The starting design was a 94-residue minibinder set against a DUF1737 domain-containing protein from Devosia.

Target sequence: MLIYRFLTGEDDVSFCHKVTKALSEGWALHGSPSYAFDAATQKMKCGQAVTRMAKDQPYDPDKKLVDF

Starting binder sequence: DNVDEELFQIFLSRDALKLLIAALKAIAEELKKEDPALYELTKALVASFEELLAENPDIQKFAIEPEEDIAKIFEAAIAKDGIDAEMRHYKRKQ

Computed backbone of the complex, before any changes:
Amino acid sequence: MLIYRFLTGEDDVSFCHKVTKALSEGWALHGSPSYAFDAATQKMKCGQAVTRMAKDQPYDPDKKLVDF
Amino acid sequence: DNVDEELFQIFLSRDALKLLIAALKAIAEELKKEDPALYELTKALVASFEELLAENPDIQKFAIEPEEDIAKIFEAAIAKDGIDAEMRHYKRKQ
Repeated sequence: MLIYRFLTGEDDVSFCHKVTKALSEGWALHGSPSYAFDAATQKMKCGQAVTRMAKDQPYDPDKKLVDF
Repeated sequence: DNVDEELFQIFLSRDALKLLIAALKAIAEELKKEDPALYELTKALVASFEELLAENPDIQKFAIEPEEDIAKIFEAAIAKDGIDAEMRHYKRKQ
């Protein structure tokens, strides 16, 4: 089973921390980061896909994706 | 990251993901004039899905955890086109 997250945030240190935390938890970067200007907030929005491979297993509502 | 409140997870087959990609592309084009930032992020996300499908031809099951900003688009796409996906919300526990 391929597990996917699309991390989002503003173009600041908090987004960098979010991505770094994902890497430290074993996620891999997928593709390049994306940037877009959000006129409503007057800030750049950022996006970064991260992925993990997990064994095929039954859906478990009490289990986080990082734990699969 | 921060979501002390709620995480959104989508479980779907490879075929359902292909249908979701098509629905997301249609929704992204509607966003282009009204929310260009969300349009660009949605396009990047769709491109990553297409790349994942091409790179992993044998993977049949996908689990997706979009951030809150993107999750609304996924919910709309899944509901509008009746895509066969299991969606759940849960709160961060630790």

The binder's second strand lay alongside the target's first, with K61, A63 and E65 making backbone hydrogen bonds to target L2 and Y4. Its second helix covered the face of the target's sheet, placing L45 against target F6, and S48, F49 and L52 around target Y4. Binder E65 and E67 formed salt bridges with target R5, and E67 also with K18, while binder F11, R88 and Y90 met the target's C-terminal stretch from Y59 to F68. All structures and outcomes described here were computed, and none was tested experimentally.

The first variant combined E to L at position 51 with A to M at position 63, and was predicted to be neutral. L51 gained a nonpolar contact with target H30. M63 kept the backbone bonds of the strand and reached target M1, but no longer touched L65. The gains and losses may have cancelled, and the starting design remained the parent sequence.

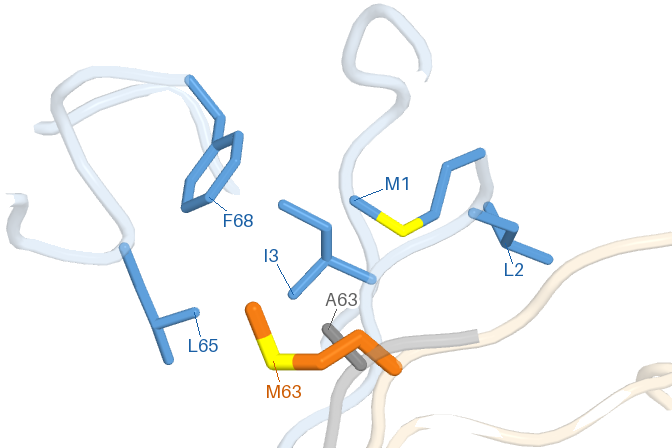
A to M at binder position 63 near target M1, L2, I3 and L65, with the old side chain gray, the new one orange and target residues blue. In every panel, a dashed line is a polar contact in that particular model; the text counts only contacts that most of the models share.

Changing A to G at position 44, F to Y at position 49 and R to E at position 88 had a negative predicted effect. The variant could not be placed reliably on the target. It added a hydroxyl to a ring that had rested against target Y4, and removed an arginine that had hydrogen-bonded to the backbone of target P61 and K63. Either could have been costly, and none of the mutations was kept.

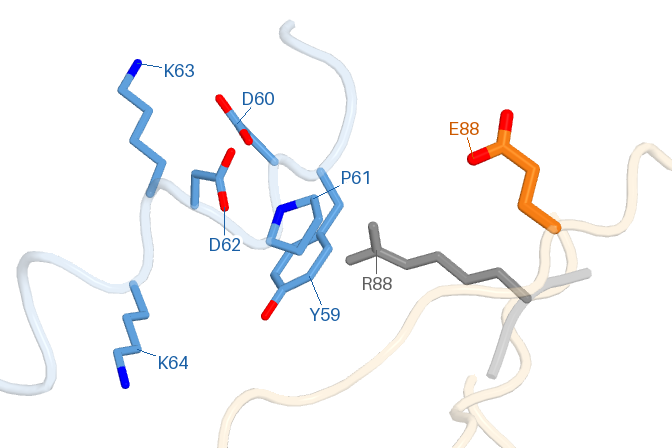
R to E at binder position 88, with target Y59 through K64.

F to L at position 49, made alone, increased predicted affinity. Leucine lay against target Y4 as phenylalanine had, while nearby binder S48 gained a backbone hydrogen bond to target H30 and binder N56 reached target L2. A smaller aliphatic side chain may have let the helix settle more comfortably on the sheet, although those neighboring contacts had also appeared in the neutral first variant. This design became the parent sequence.

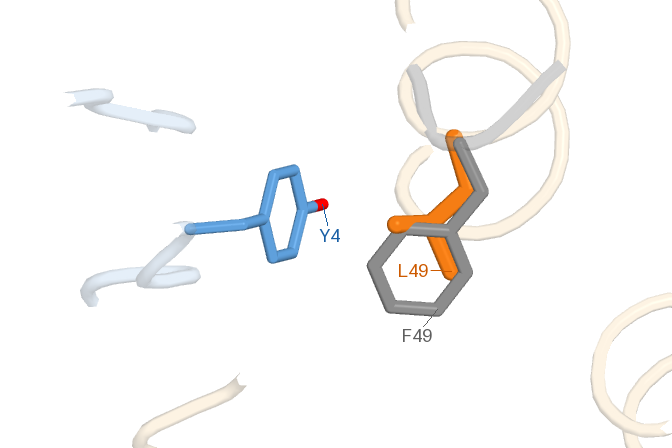
F to L at binder position 49, beside target Y4.

The next variant carried L to I at position 45, F to Y at position 62 and Y to E at position 90, and was predicted to be strongly deleterious. No dependable binding mode emerged. In the parent sequence, these positions had contacted target Y4 and F6, L2, and K64, respectively. Each mutation altered the shape or polarity of an interface side chain, so the loss could not be assigned to any one of them.

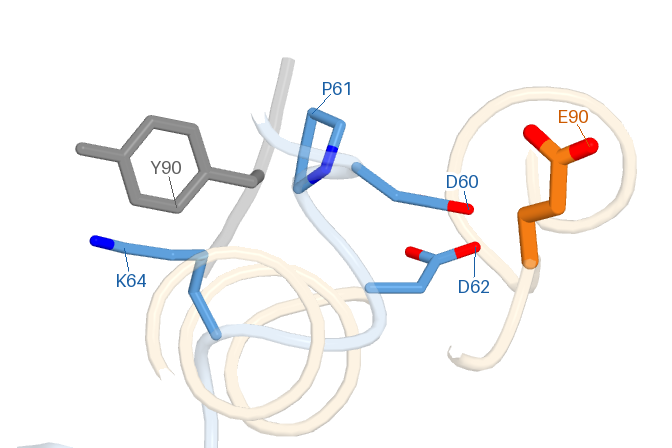
Y to E at binder position 90 near target D60, P61, D62 and K64, with the variant overlaid on the earlier pose.

Predicted affinity was essentially unchanged by A to G at position 44, E to A at position 51 and K to P at position 61. G44 remained at the fringe of the interface, and A51 only grazed target H30. Proline has no amide hydrogen to donate, and the backbone bond from position 61 to target L2 disappeared. This end of the strand pairing therefore appeared forgiving, but the parent sequence was retained.

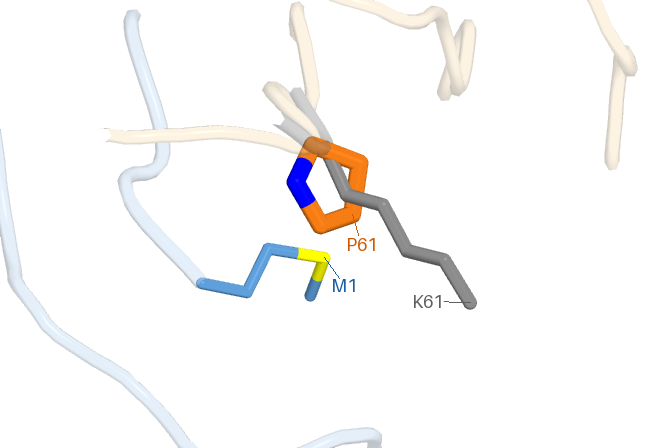
K to P at binder position 61, beside target M1.

E to P at position 6, E to I at position 40 and K to L at position 91 were together predicted to be neutral. Binder positions 6 and 91 had little or no contact with the target. I40 rested on target A36 just as glutamate had, so a more hydrophobic side chain brought no evident benefit there. The mutations were not carried forward.

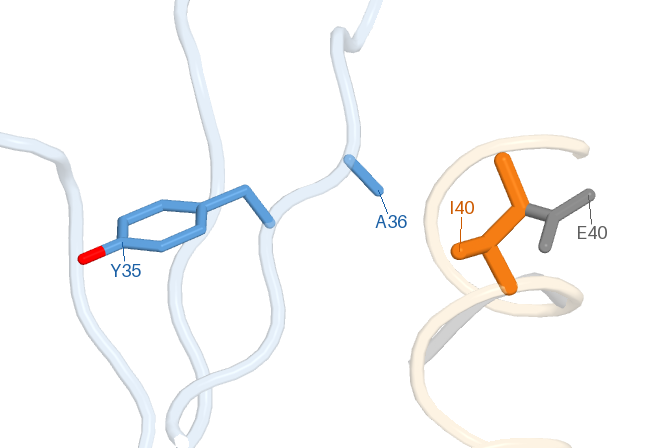
E to I at binder position 40, near target Y35 and A36.

With E to R at position 40, L to K at position 45 and A to P at position 63, predicted affinity decreased sharply. The complex no longer had a well-defined arrangement. Lysine put a charge where leucine had met the rings of target Y4 and F6. Proline removed a backbone donor from the middle of the strand pairing, where A63 had bonded to target L2 and Y4. Both were plausible causes, although neither was tested alone.

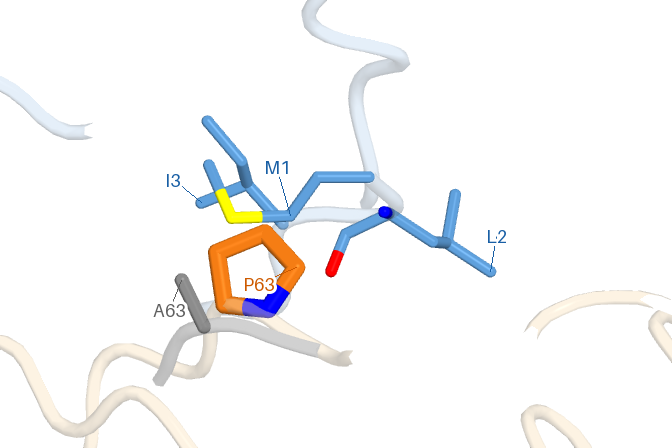
A to P at binder position 63 near target M1, L2 and I3, with the variant overlaid on the earlier pose.

A variant with S to T at position 48, E to L at position 51 and E to P at position 86 was predicted to be beneficial. T48 preserved the hydrogen bonds to target Y4 and H30 and added a contact with target A49, presumably through its extra methyl group. L51 lay against target H30, and P86 made no stable contact in this variant. Threonine offered the clearest structural explanation, but its contribution was not isolated. All three mutations entered the parent sequence.

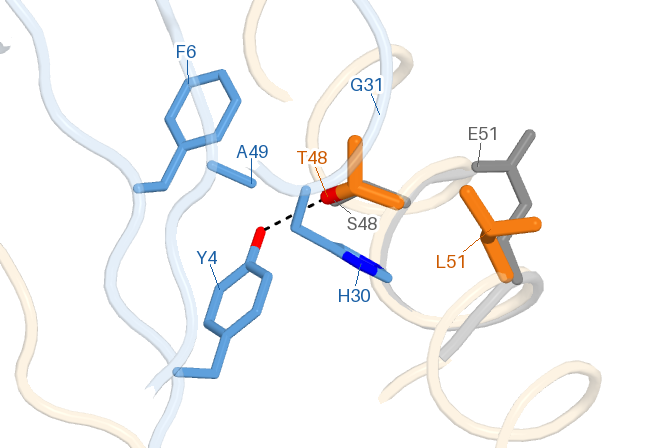
S to T at binder position 48 and E to L at position 51, with target Y4, F6, H30, G31 and A49.

The predicted effect of Q to D at position 9, F to W at position 11 and P to V at position 66 was positive. F11 had by then contacted only target M1, whereas W11 also reached P58, Y59, L65 and F68. The larger indole ring probably filled this mostly hydrophobic site more completely. Binder D9 and V66 made only marginal contact, with target L65 and F6 respectively, and binder E5 gained a salt bridge to target K18. The whole set was adopted.

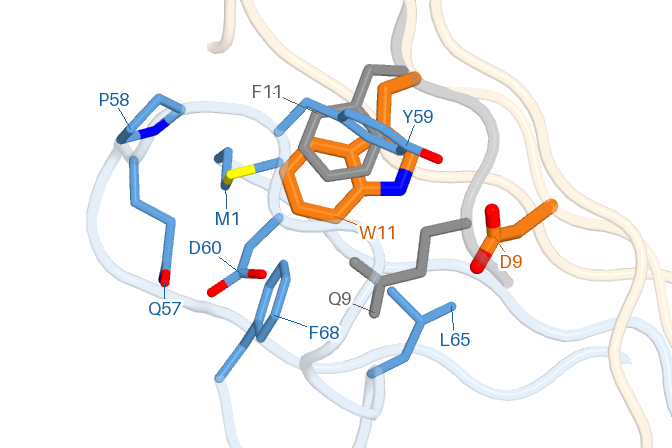
F to W at binder position 11 and Q to D at position 9, with target M1, Q57 through D60, L65 and F68.

K to P at position 93 was predicted to be neutral. Neither residue engaged the target from this position near the binder's C terminus, and the parent sequence stayed as it was.

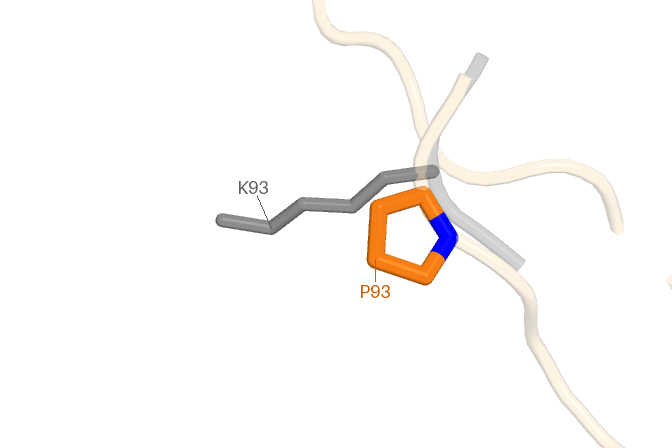
K to P at binder position 93, with no target residue close enough to show.

Predicted affinity increased with D to S at position 1 and D to Y at position 4. Neither binder position made a steady contact with the target before or after, so the contacts did not explain the gain. Removing negative charge from the binder's N terminus might have acted indirectly. Both mutations were carried forward.

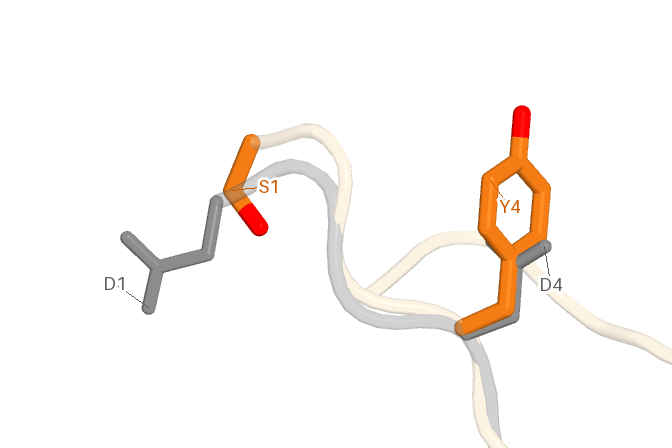
D to S at binder position 1 and D to Y at position 4, with no target residue close enough to show.

L to T at position 45, E to Q at position 65 and E to N at position 67 left predicted affinity about the same. T45 still touched target F6. Binder Q65 kept the backbone bonds to target Y4 and F6 and replaced the salt bridge to R5 with a hydrogen bond. N67 lost the salt bridge to target K18 but still bonded to T8. Uncharged polar groups thus seemed adequate at these acidic positions, though the variant did not replace the parent sequence.

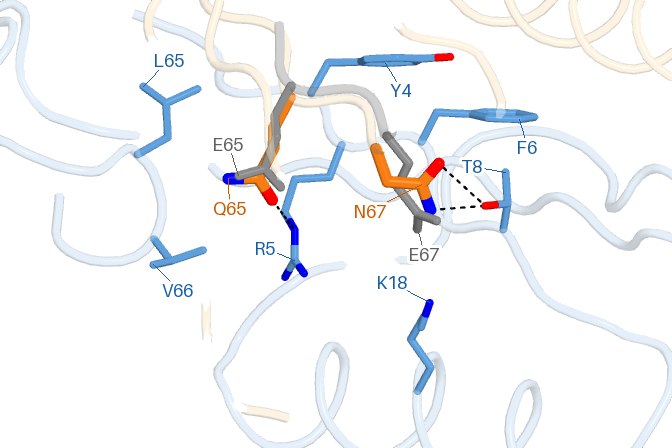
E to Q at binder position 65 and E to N at position 67, with target Y4, R5, F6, T8 and K18.

The pairing of L to F at position 52 with K to L at position 61 was predicted to be deleterious. F52 kept its contacts with target L2 and H30 but lost the one with Y4. L61 retained its backbone bond to target L2 and added contacts with M1 and D56. A rigid ring may have fitted the space at position 52 less well than leucine, although an effect of L61 could not be excluded. Both mutations were discarded.

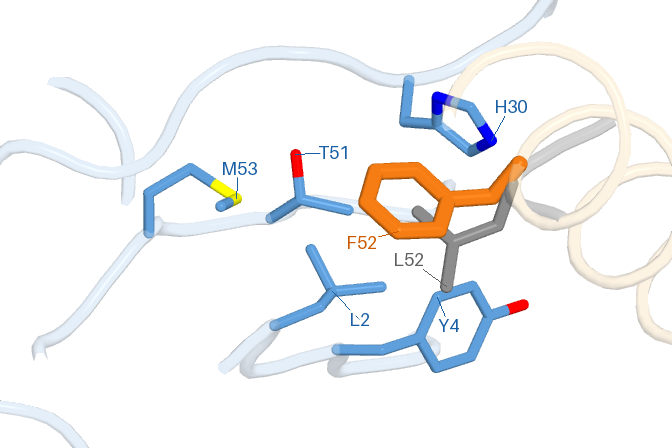
L to F at binder position 52, among target L2, Y4, H30, T51 and M53.

A to L at position 63, E to K at position 65 and E to A at position 67 had a large negative predicted effect. The binder's placement became uncertain. K65 would have faced the like charge of target R5, and A67 had no side-chain group to bond with target T8 or K18. Since amides had been tolerated at both positions, repulsion or lost hydrogen bonding was a likelier cause than the loss of the acids alone. Branched leucine might also have crowded position 63, even though flexible methionine had been accommodated.

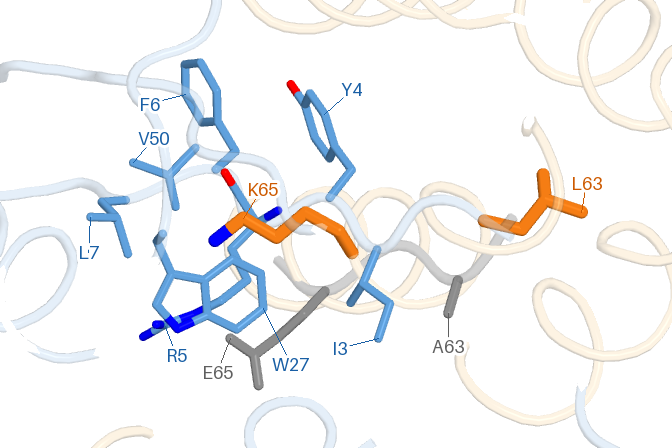
E to K at binder position 65 and A to L at position 63 near target I3 through L7, with the variant overlaid on the earlier pose.

On its own, M to A at position 87 had no appreciable predicted effect. Both side chains only brushed target Y59, suggesting that this position contributed little to the interface. Methionine was retained.

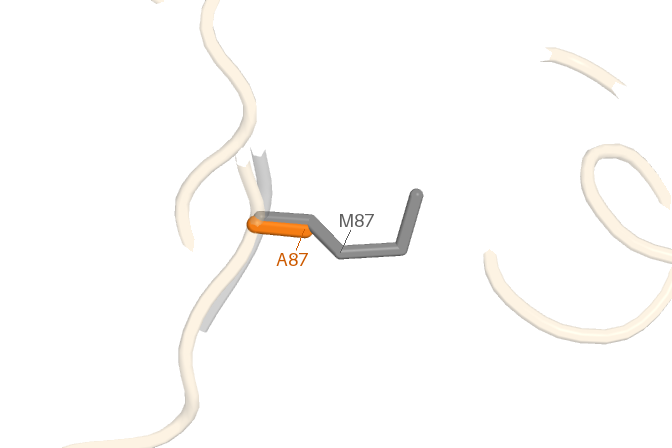
M to A at binder position 87, with no target residue close enough to show.

E to T at position 40, M to L at position 87 and R to T at position 88 together increased predicted affinity. T40 made firmer contact with target A36, and L87 remained peripheral. T88 gave up the arginine's hydrogen bonds to the target backbone but stayed against P61. Meanwhile, binder D9 gained a hydrogen bond to the backbone of target L65, and W11 reached target K63. A shorter residue at position 88 may have let this stretch of the target approach the binder's first strand. The variant became the parent sequence.

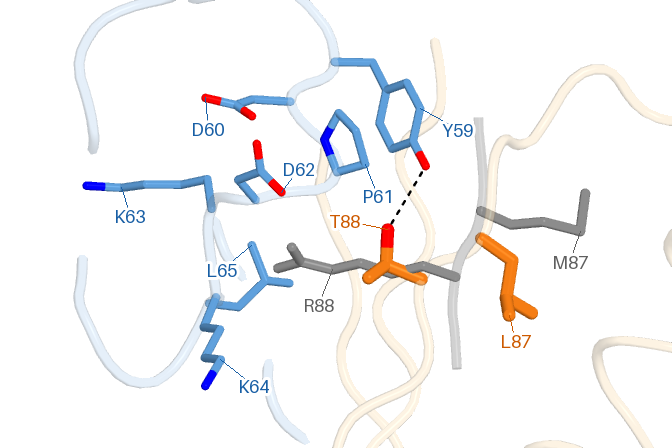
R to T at binder position 88 and M to L at position 87, with target Y59 through L65.

The combination of L to V at position 7, L to A at position 12 and E to K at position 34 was predicted to be strongly deleterious. Of these residues, only L7 had been near the target, grazing V66, so direct contacts explained little. However, binder D9 lost its bond to target L65, W11 lost target K63, and P86 lost target Y59. Shortening the leucines may have disturbed the support for the binder's first strand. The parent sequence was kept.

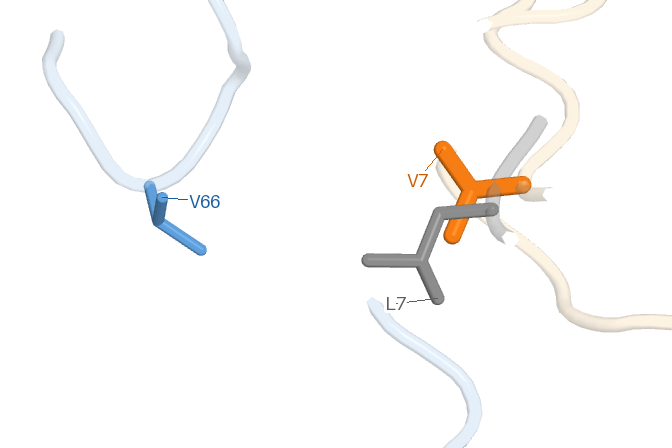
L to V at binder position 7, near target V66.

Predicted affinity decreased with A to G at position 44, Q to D at position 60 and K to L at position 91. None of these positions made a substantial target contact, but the salt bridge from binder E5 to target K18 was lost, as were the contacts of W11 with target K63 and I59 with target M1. G44 and L91 had each appeared in a neutral variant, which pointed tentatively to D60 or to the combination. These mutations were also set aside.

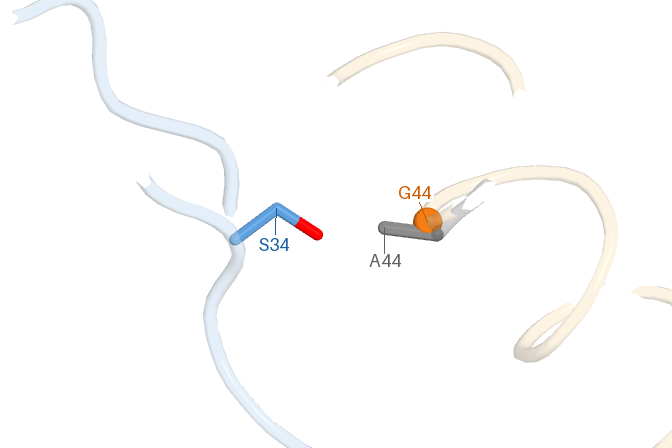
A to G at binder position 44, near target S34.

The best design overall was the one obtained on adding T40, L87 and T88. It also carried S1, Y4, D9, W11, T48, L49, L51, V66 and P86. Its modelled interface was confident, and its predicted affinity was far higher than that of the starting design.

Final binder sequence: SNVYEELFDIWLSRDALKLLIAALKAIAEELKKEDPALYTLTKALVATLELLLAENPDIQKFAIEVEEDIAKIFEAAIAKDGIDAPLTHYKRKQ

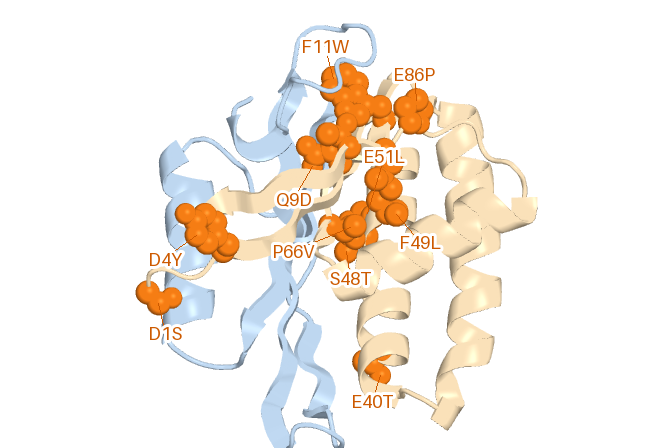
The final complex, with the target pale blue, the binder pale orange and side chains that differ from the starting design shown as orange spheres.

Taken together, the predictions favored a binder that paired a strand with target L2, Y4 and F6 through positions 61 to 65 and covered the adjoining sheet with a helix. On that helix, they favored leucine at positions 49 and 52 against target Y4, a small hydroxyl-bearing side chain at 48, and leucine or threonine at 45 against target F6. The best designs had a large aromatic residue at position 11, among target M1, P58, Y59, L65 and F68, and the final one had a short side chain at 88. Positions 65 and 67 accepted acids or amides facing target R5, T8 and K18.

The predictions argued against proline at binder position 63, lysine at 45 or 65, phenylalanine at 52, tyrosine at 49 or 62, glutamate at 88 or 90, and smaller side chains at 7 and 12. Each of these was seen only alongside other mutations, so the evidence against any single one remained indirect.